Scientist: A proline sits between an arginine and a valine in a loop of our target, a YjbQ family protein from the TACK group. The target sequence is: MKVFSKVIDIHTYGPMEFHPITNIVRKIVKENCSADGIIWLSVEGATPALLILQKGMEKAFIEYITKIIPFTTWRHGNAYAHLTSTLISTNLAIPIINSEPVLNYGEEIYLLETRPVYNHIRRILIELHCNNRSPPHPKERAFSCNMPSLI

The starting minibinder is: QYEYFSKNQTYEEARRQARRIYRAAKRKYRRAKAAGDEELAKAAEKLRGMTRSLLDMLKEADTEDFAQYKQLIEAIMVEIDDMAKEVFEDDQ

Here is the predicted structure of the unmutated complex.
Amino acid sequence: MKVFSKVIDIHTYGPMEFHPITNIVRKIVKENCSADGIIWLSVEGATPALLILQKGMEKAFIEYITKIIPFTTWRHGNAYAHLTSTLISTNLAIPIINSEPVLNYGEEIYLLETRPVYNHIRRILIELHCNNRSPPHPKERAFSCNMPSLI
Amino acid sequence: QYEYFSKNQTYEEARRQARRIYRAAKRKYRRAKAAGDEELAKAAEKLRGMTRSLLDMLKEADTEDFAQYKQLIEAIMVEIDDMAKEVFEDDQ
């Protein structure tokens, strides 16, 4: 089991910017996992979100969110951003199979910047656990972390 | 509720007001930096960024179905109005 961790910075231009990070994730997976595993993403902040969405569905998704969360019914001016982030999540876990993150055709991994910001920086923690499919050697296993087990 | 925006204002009126706030925030940033007031300078820069974001969004709304943006634009204008009250407090 190989463990890899990285923090990346993404410049965002909200509001409601769907920033694609699929290519960054694919690169990290390719460089750090030649077999199967899992990659976890966690974005700092109370208002951004991480999601997988079909490219081209961004406007429809925002329209849907505004039906669930009435953006103007809350006292605080940024409540729409907090509720959107909570509804979607700031964390995303994606399986890795044969050195590729598992995505359907045409899907993107998005950082959603909900806030009205210009050239803002969002930090994403990336945690990757990789099962090497080579015949196991005791020393390689001693280096790796255990995968989360089913309970 | 608003001091800088109106709930019933036209799209063009909102753009003009957003541009005024943007320019005022830029001037406020410069004055705060010259005075060594780092907290105010940071707040003014944040307000300038928020207002720039609104201006870019209003440009897009001009070319799309405005209804799907209306609620978001209103929420953002409330957010900017609140920040502008804070940033420009000493100008009153």
């Amino acid at each position: 089991m190989k463990v890899f961790s990285k923090v990346i910075d993404i410049h965002t231009y909200g509001p409601m910017e769907f920033h694609p990070i699929t290519n960054i994730v694919r690169k990290i997976v390719k460089e750090n996992c030649s077999a199967d595993g899992i990659i976890w993403l966690s974005v700092e902040g109370a208002t951004p979100a991480l999601l997988i969405l079909q490219k081209g569905m961004e406007k429809a998704f925002i329209e849907y969110i505004t039906k669930i969360i009435p953006f103007t019914t809350w006292r605080h001016g940024n409540a729409y951003a907090h509720l959107t982030s909570t509804l979607i999540s700031t964390n995303l876990a994606i399986p890795i199979i044969n050195s590729e993150p598992v995505l359907n055709y045409g899907e993107e991994i998005y950082l959603l910047e909900t806030r009205p910001v210009y050239n803002h920086i969002r930090r994403i923690l990336i945690e990757l656990h990789c099962n090497n499919r080579s015949p196991p050697h005791p020393k390689e296993r001693a280096f790796s972390c255990n995968m989360p087990s089913l309970i | 509720q608003y001091e800088y925006f109106s709930k019933n204002q036209t799209y063009e009126e909102a753009r003009r007001q957003a541009r005024r706030i943007y320019r005022a925030a830029k001037r406020k940033y410069r004055r705060a930096k010259a005075a060594g007031d780092e907290e105010l300078a940071k707040a003014a820069e944040k307000l300038r960024g928020m207002t720039r974001s609104l201006l870019d969004m209003l440009k897009e709304a001009d070319t799309e179905d405005f209804a799907q943006y209306k609620q978001l634009i209103e929420a953002i204008m409330v957010e900017i109005d609140d920040m502008a009250k804070e940033v420009f407090e000493d100008d009153q």

Colleague: Every structure and effect on binding here is computed rather than measured. Each step changes the parent, the best binder so far.

Scientist: Binder Asp56, in helix 2, grazes target Tyr118. Should I prioritize glycine in its place?

Colleague: No particular reason to; predicted binding is about unchanged, and the parent stays. Glycine makes no steady contact, so the aspartate probably contributes little.

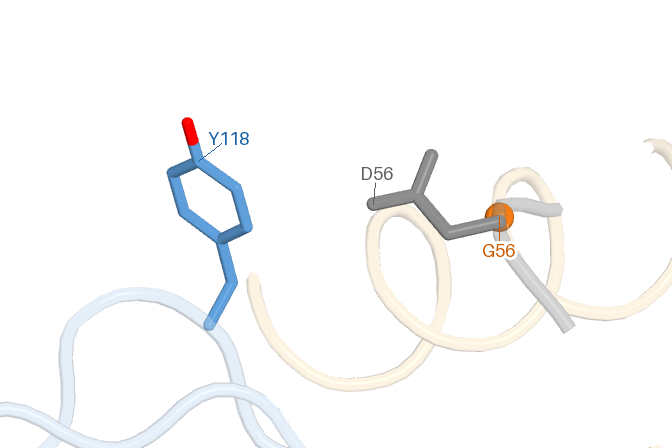
Glycine in place of Asp56 near target Tyr118, with the old side chain gray, the new residue orange and target residues blue. Each close-up shows one of several predicted models, with close polar atoms joined by dashes; only those that persist from model to model count as bonds in the text.

Scientist: Gly49, in helix 2, brushes target Pro116, Val117 and Tyr118. Does histidine in its place strengthen binding?

Colleague: No, predicted binding weakens. Histidine rests against target Tyr118, but binder Ser53 loses target Val117 and binder Leu72 loses target Pro15. The added bulk may displace the helix.

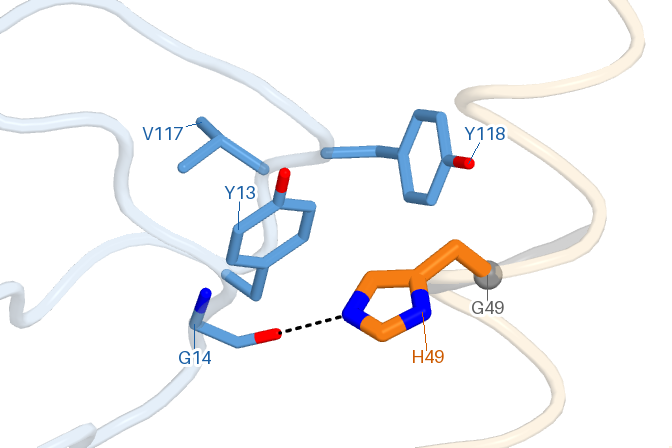
Histidine in place of Gly49 near target Val117 and Tyr118, with the old binder overlaid on the new pose.

Scientist: Lys46, in helix 2, lies near target Arg115. Does glutamate in its place improve complementarity?

Colleague: Yes, modelled binding improves, and this becomes the parent. Glutamate forms a salt bridge with that arginine, likely turning repulsion into attraction. Binder Glu79 also gains contact with target Tyr80.

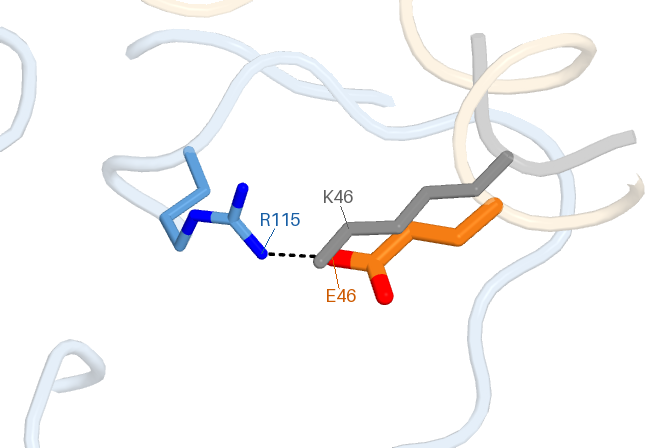
Glutamate in place of Lys46, with target Arg115.

Scientist: Ser53 hydrogen-bonds to the target's Gly14 backbone and touches its Pro116 and Val117. Ile76, in helix 3, meets target Pro15 and Pro116. Say we put asparagine in place of Ser53 and leucine in place of Ile76. Gain, loss or no real change?

Colleague: A large predicted loss, with no reliable placement of the binder. Crowding near the prolines is possible, but neither change can be blamed alone.

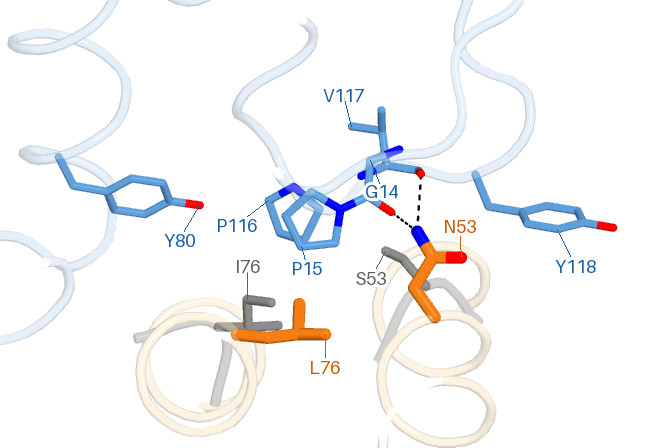
Asparagine in place of Ser53 and leucine in place of Ile76, with target Gly14, Pro15 and Pro116.

Scientist: Leu72, in helix 3, touches target Pro15, Phe71 and Tyr80. Where do we land with valine in its place and methionine in place of Ile76, by the prolines?

Colleague: Far below the parent in predicted binding. The pose is too uncertain for contacts to explain why.

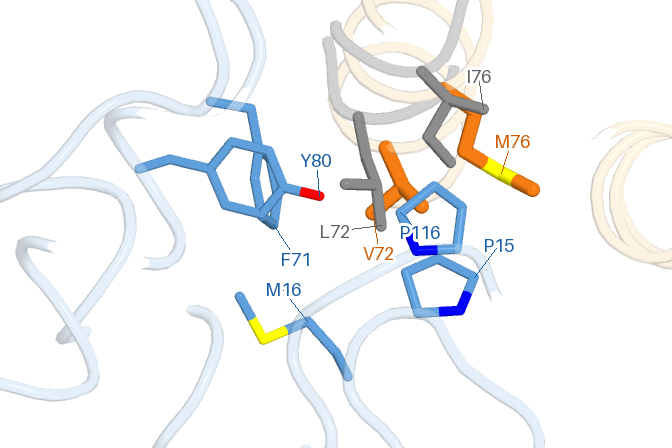
Valine in place of Leu72 and methionine in place of Ile76, with target Pro15, Phe71 and Pro116.

Scientist: Should I prioritize alanine in place of Arg52, which lies against target Tyr118, with serine in place of Val78, which touches target Gly77?

Colleague: Not especially; predicted binding is similar, so the parent stays. Alanine still reaches the tyrosine, while serine has no steady partner. Binder Glu46 loses its salt bridge, perhaps offset by new contacts from binder Phe66 and Gln68 to a target helix.

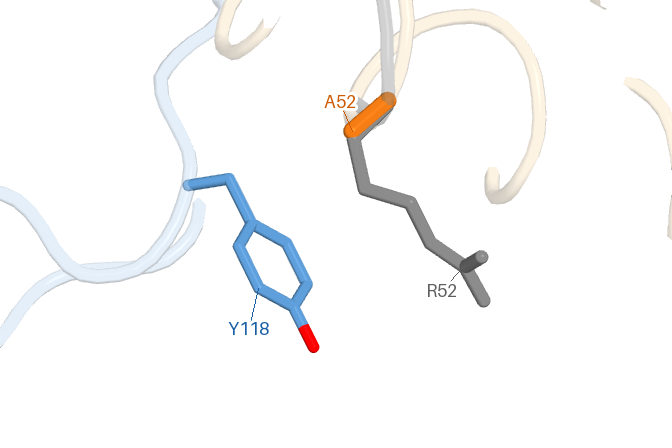
Alanine in place of Arg52, with target Tyr118.

Scientist: Binder loop residue Phe66 leans on target Lys59. Does tyrosine in its place bring stronger binding?

Colleague: No, computed binding roughly matches the parent, which we keep. Tyrosine loses that contact, though a new hydrogen bond from binder Arg52 to target Tyr118 may compensate.

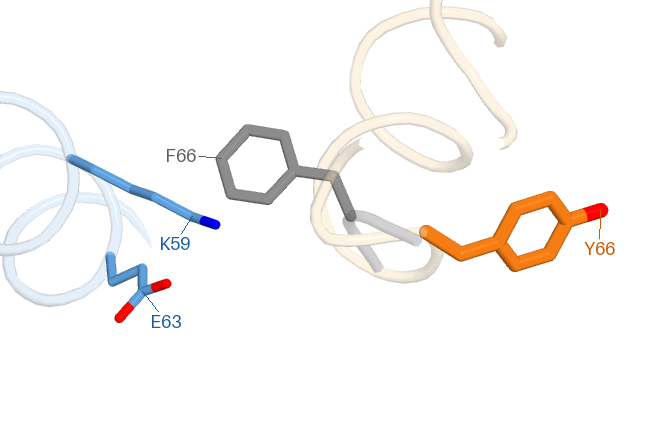
Tyrosine in place of Phe66, with target Lys59 and Glu63.

Scientist: Ala75, in helix 3, touches target Phe71 and Tyr80. Does arginine in its place improve the fit?

Colleague: No, predicted binding holds level, and alanine stays. Arginine hydrogen-bonds to the backbones of target Phe71, Thr72 and Trp74, but the cost of confining a flexible, charged side chain may cancel that benefit.

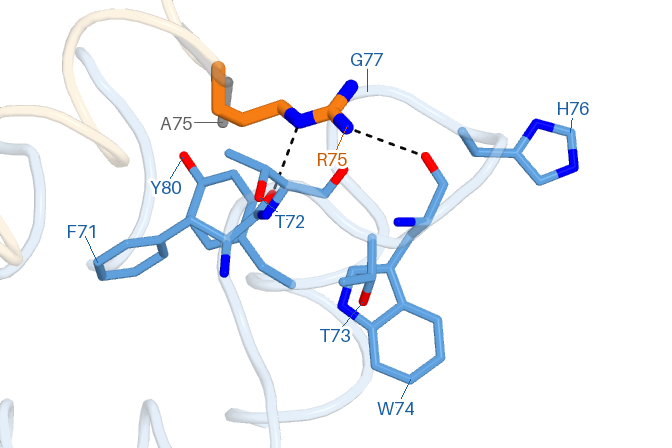
Arginine in place of Ala75, with target Phe71, Thr72 and Trp74.

Scientist: Say we put phenylalanine in place of Glu46, the partner of target Arg115. Gain, loss or neither?

Colleague: A predicted loss. The ring lies against target Arg115 and Val117, which apparently cannot make up for the charge pairing.

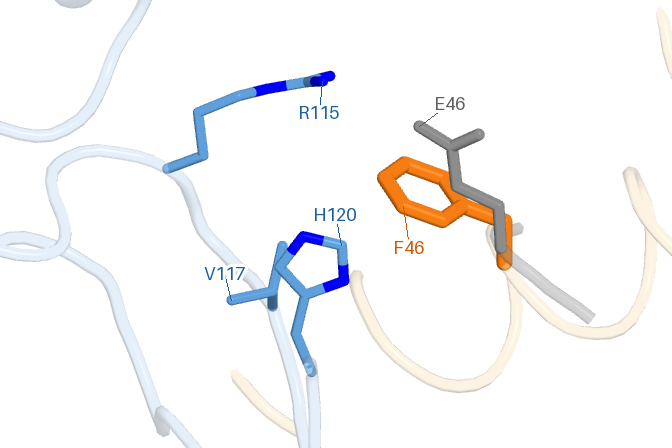
Phenylalanine in place of Glu46, with target Arg115 and Val117.

Scientist: Ala75 meets target Phe71 and Tyr80, while binder Met77 has no steady target contact. Where does isoleucine in place of each land?

Colleague: Above the parent in predicted binding, so both carry forward. Ile75 touches target Phe71 and Gly77, Ile77 still has no partner, and binder Glu46 loses its bridge. Better hydrophobic cover of the target's ring is plausible, but neither change is isolated.

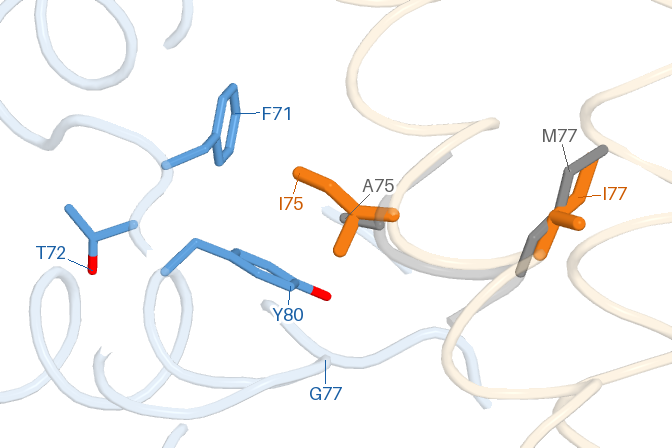
Isoleucine in place of both Ala75 and Met77, with target Phe71, Gly77 and Tyr80.

Scientist: Leu72 now touches target Pro15 and Tyr80, and Ile76 touches target Pro116. Should I prioritize proline in place of Leu72 with glutamine in place of Ile76?

Colleague: No, predicted binding falls sharply, and no dependable pose emerges. Proline may disrupt helix 3, and glutamine may be too polar for this patch.

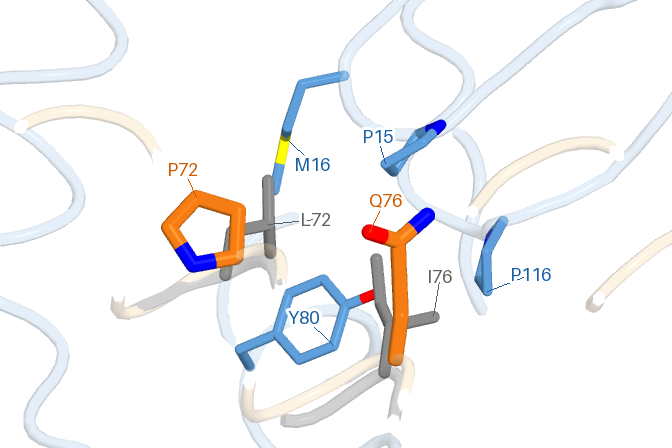
Proline in place of Leu72 and glutamine in place of Ile76, overlaid on the parent's pose near target Pro15 and Pro116.

Scientist: Ser53 bonds to the target's Gly14 backbone beside its Pro116 and Val117. Does threonine in its place strengthen binding?

Colleague: No, modelled binding weakens. Threonine bonds to the backbones of target Pro116 and Val117 instead. Its extra methyl may shift the seating, as helix 3 loses contacts with target Gly77 and Tyr80, although salt bridges form elsewhere.

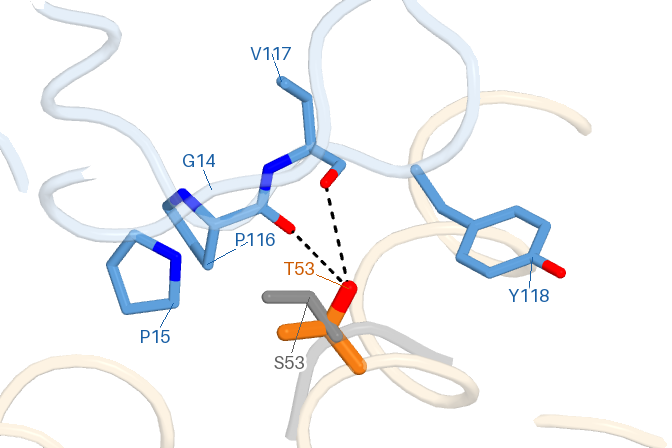
Threonine in place of Ser53, with target Gly14, Pro116 and Val117.

Scientist: Ile76 rests against target Pro116. Does alanine in its place improve complementarity?

Colleague: Yes, predicted binding improves, making this the parent. Alanine keeps that contact, while binder Glu46 and Glu64 bridge to target Arg115 and Lys59, respectively. A smaller side chain may let the binder settle better, even though binder Leu72 loses target Pro15 and Tyr80.

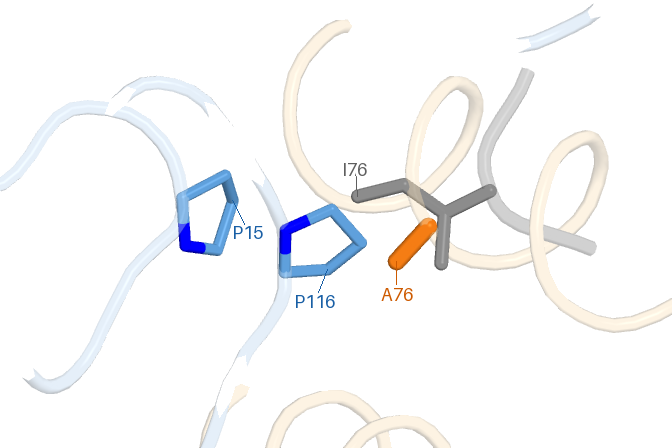
Alanine in place of Ile76, with target Pro15 and Pro116.

Scientist: Arg52 touches target Tyr118, and Gln68, in helix 3, touches target Ile62 and Glu63. Say we put lysine in place of Arg52 and phenylalanine in place of Gln68. Gain, loss or neither?

Colleague: A predicted loss. Lysine keeps the tyrosine contact, and phenylalanine meets target Lys59 and Ile62. Binder Glu64 and Phe66 lose their hold there, so the ring may displace them, though the lysine could also matter.

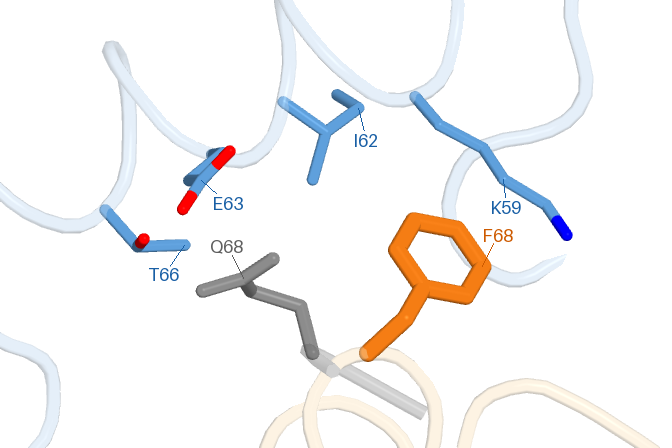
Phenylalanine in place of Gln68, with target Lys59, Ile62 and Glu63.

Scientist: Where does methionine in place of Gln68, against that same target helix, land?

Colleague: On par in the prediction, so glutamine stays. Methionine trades target Ile62 for Thr66 while keeping Glu63, apparently an even exchange.

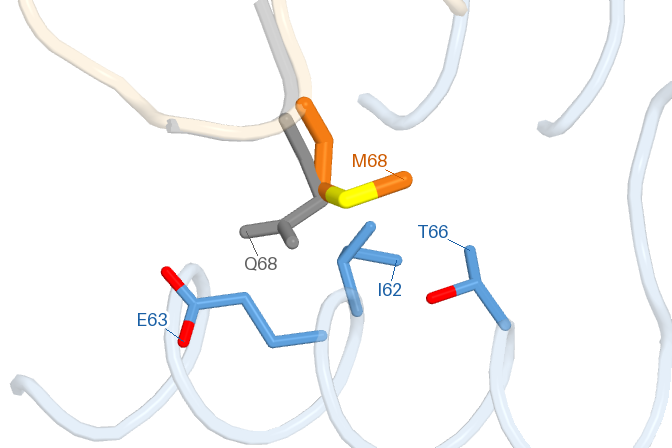
Methionine in place of Gln68, with target Ile62, Glu63 and Thr66.

Scientist: Leu72 now touches target Met16, and Asp82, further along helix 3, skims target Gly77. Should I prioritize glutamine in place of Leu72 with serine in place of Asp82?

Colleague: No, expected binding falls. Glutamine meets target Pro15, serine remains marginal, and binder Glu64 and Phe66 lose the target helix. Removing a hydrophobic side chain may shift the binder, but the two effects cannot be separated.

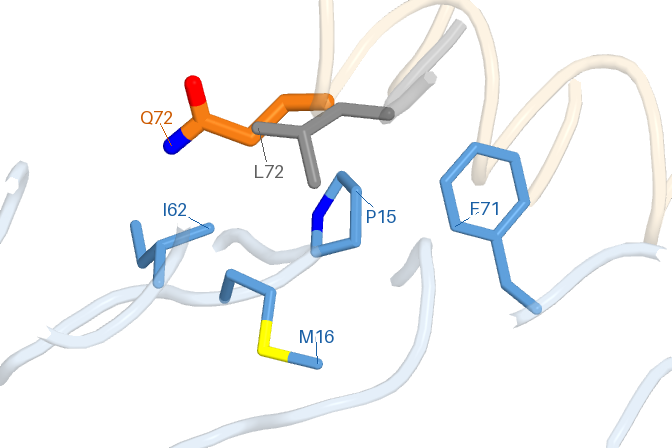
Glutamine in place of Leu72, with target Pro15 and Met16.

Scientist: Binder loop residue Glu64 pairs with target Lys59. Does tryptophan in its place, with isoleucine in place of Asp82 near target Gly77, strengthen binding?

Colleague: No, predicted binding weakens greatly. Tryptophan finds no steady partner, isoleucine only grazes the glycine, and binder Phe66 and Gln68 lose target Ile62. The missing salt bridge may loosen this edge, though either change could contribute.

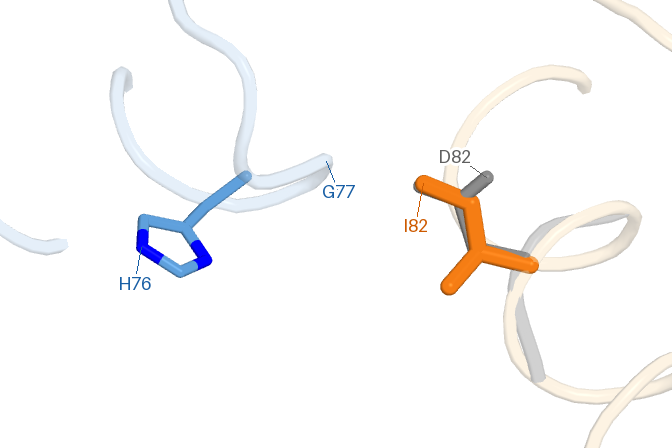
Isoleucine in place of Asp82, with target His76 and Gly77.

Scientist: Which design comes out best?

Colleague: The one with glutamate in place of Lys46, isoleucine in place of Ala75 and Met77, and alanine in place of Ile76. It is predicted to bind far better than the start, with a confidently modelled interface. Its sequence is: QYEYFSKNQTYEEARRQARRIYRAAKRKYRRAKAAGDEELAKAAEELRGMTRSLLDMLKEADTEDFAQYKQLIEIAIVEIDDMAKEVFEDDQ

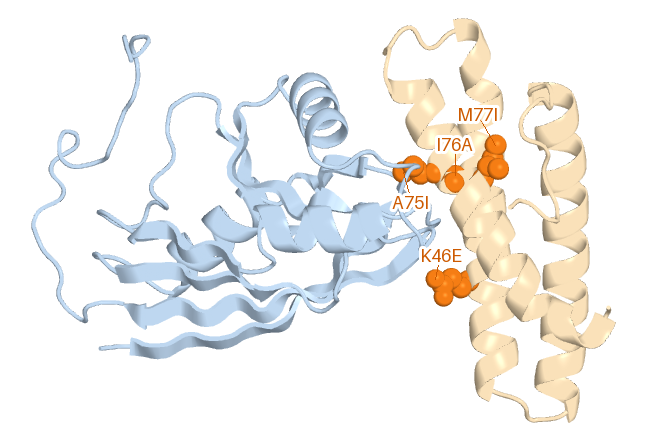
The final complex, with the target pale blue, the binder pale orange and side chains that differ from the start as orange spheres.

Scientist: What does this target want from a binder?

Colleague: The predictions favor small side chains by the target's Pro15 and Pro116 loops: binder Gly49, Ala76 and Ser53, which bonds to the target's Gly14 backbone. Hydrophobic residues surround them, with binder Met50 and Met57 on the prolines, Leu72 on target Met16, and Ile75 on target Pro15, Phe71 and Tyr80.

They also favor acids facing positive charges: binder Glu46 and Glu79 at target Arg115, and Glu64 at target Lys59. Binder positions 52, 56, 66 and 68 tolerate some substitution, and extra hydrogen bonds alone promise no gain.

The predictions argue against bulk at binder positions 49 and 53, and against lysine or phenylalanine at 46. Replacing Leu72 or Glu64, or putting a ring at 68, also looks unfavorable, though that evidence comes only from paired changes.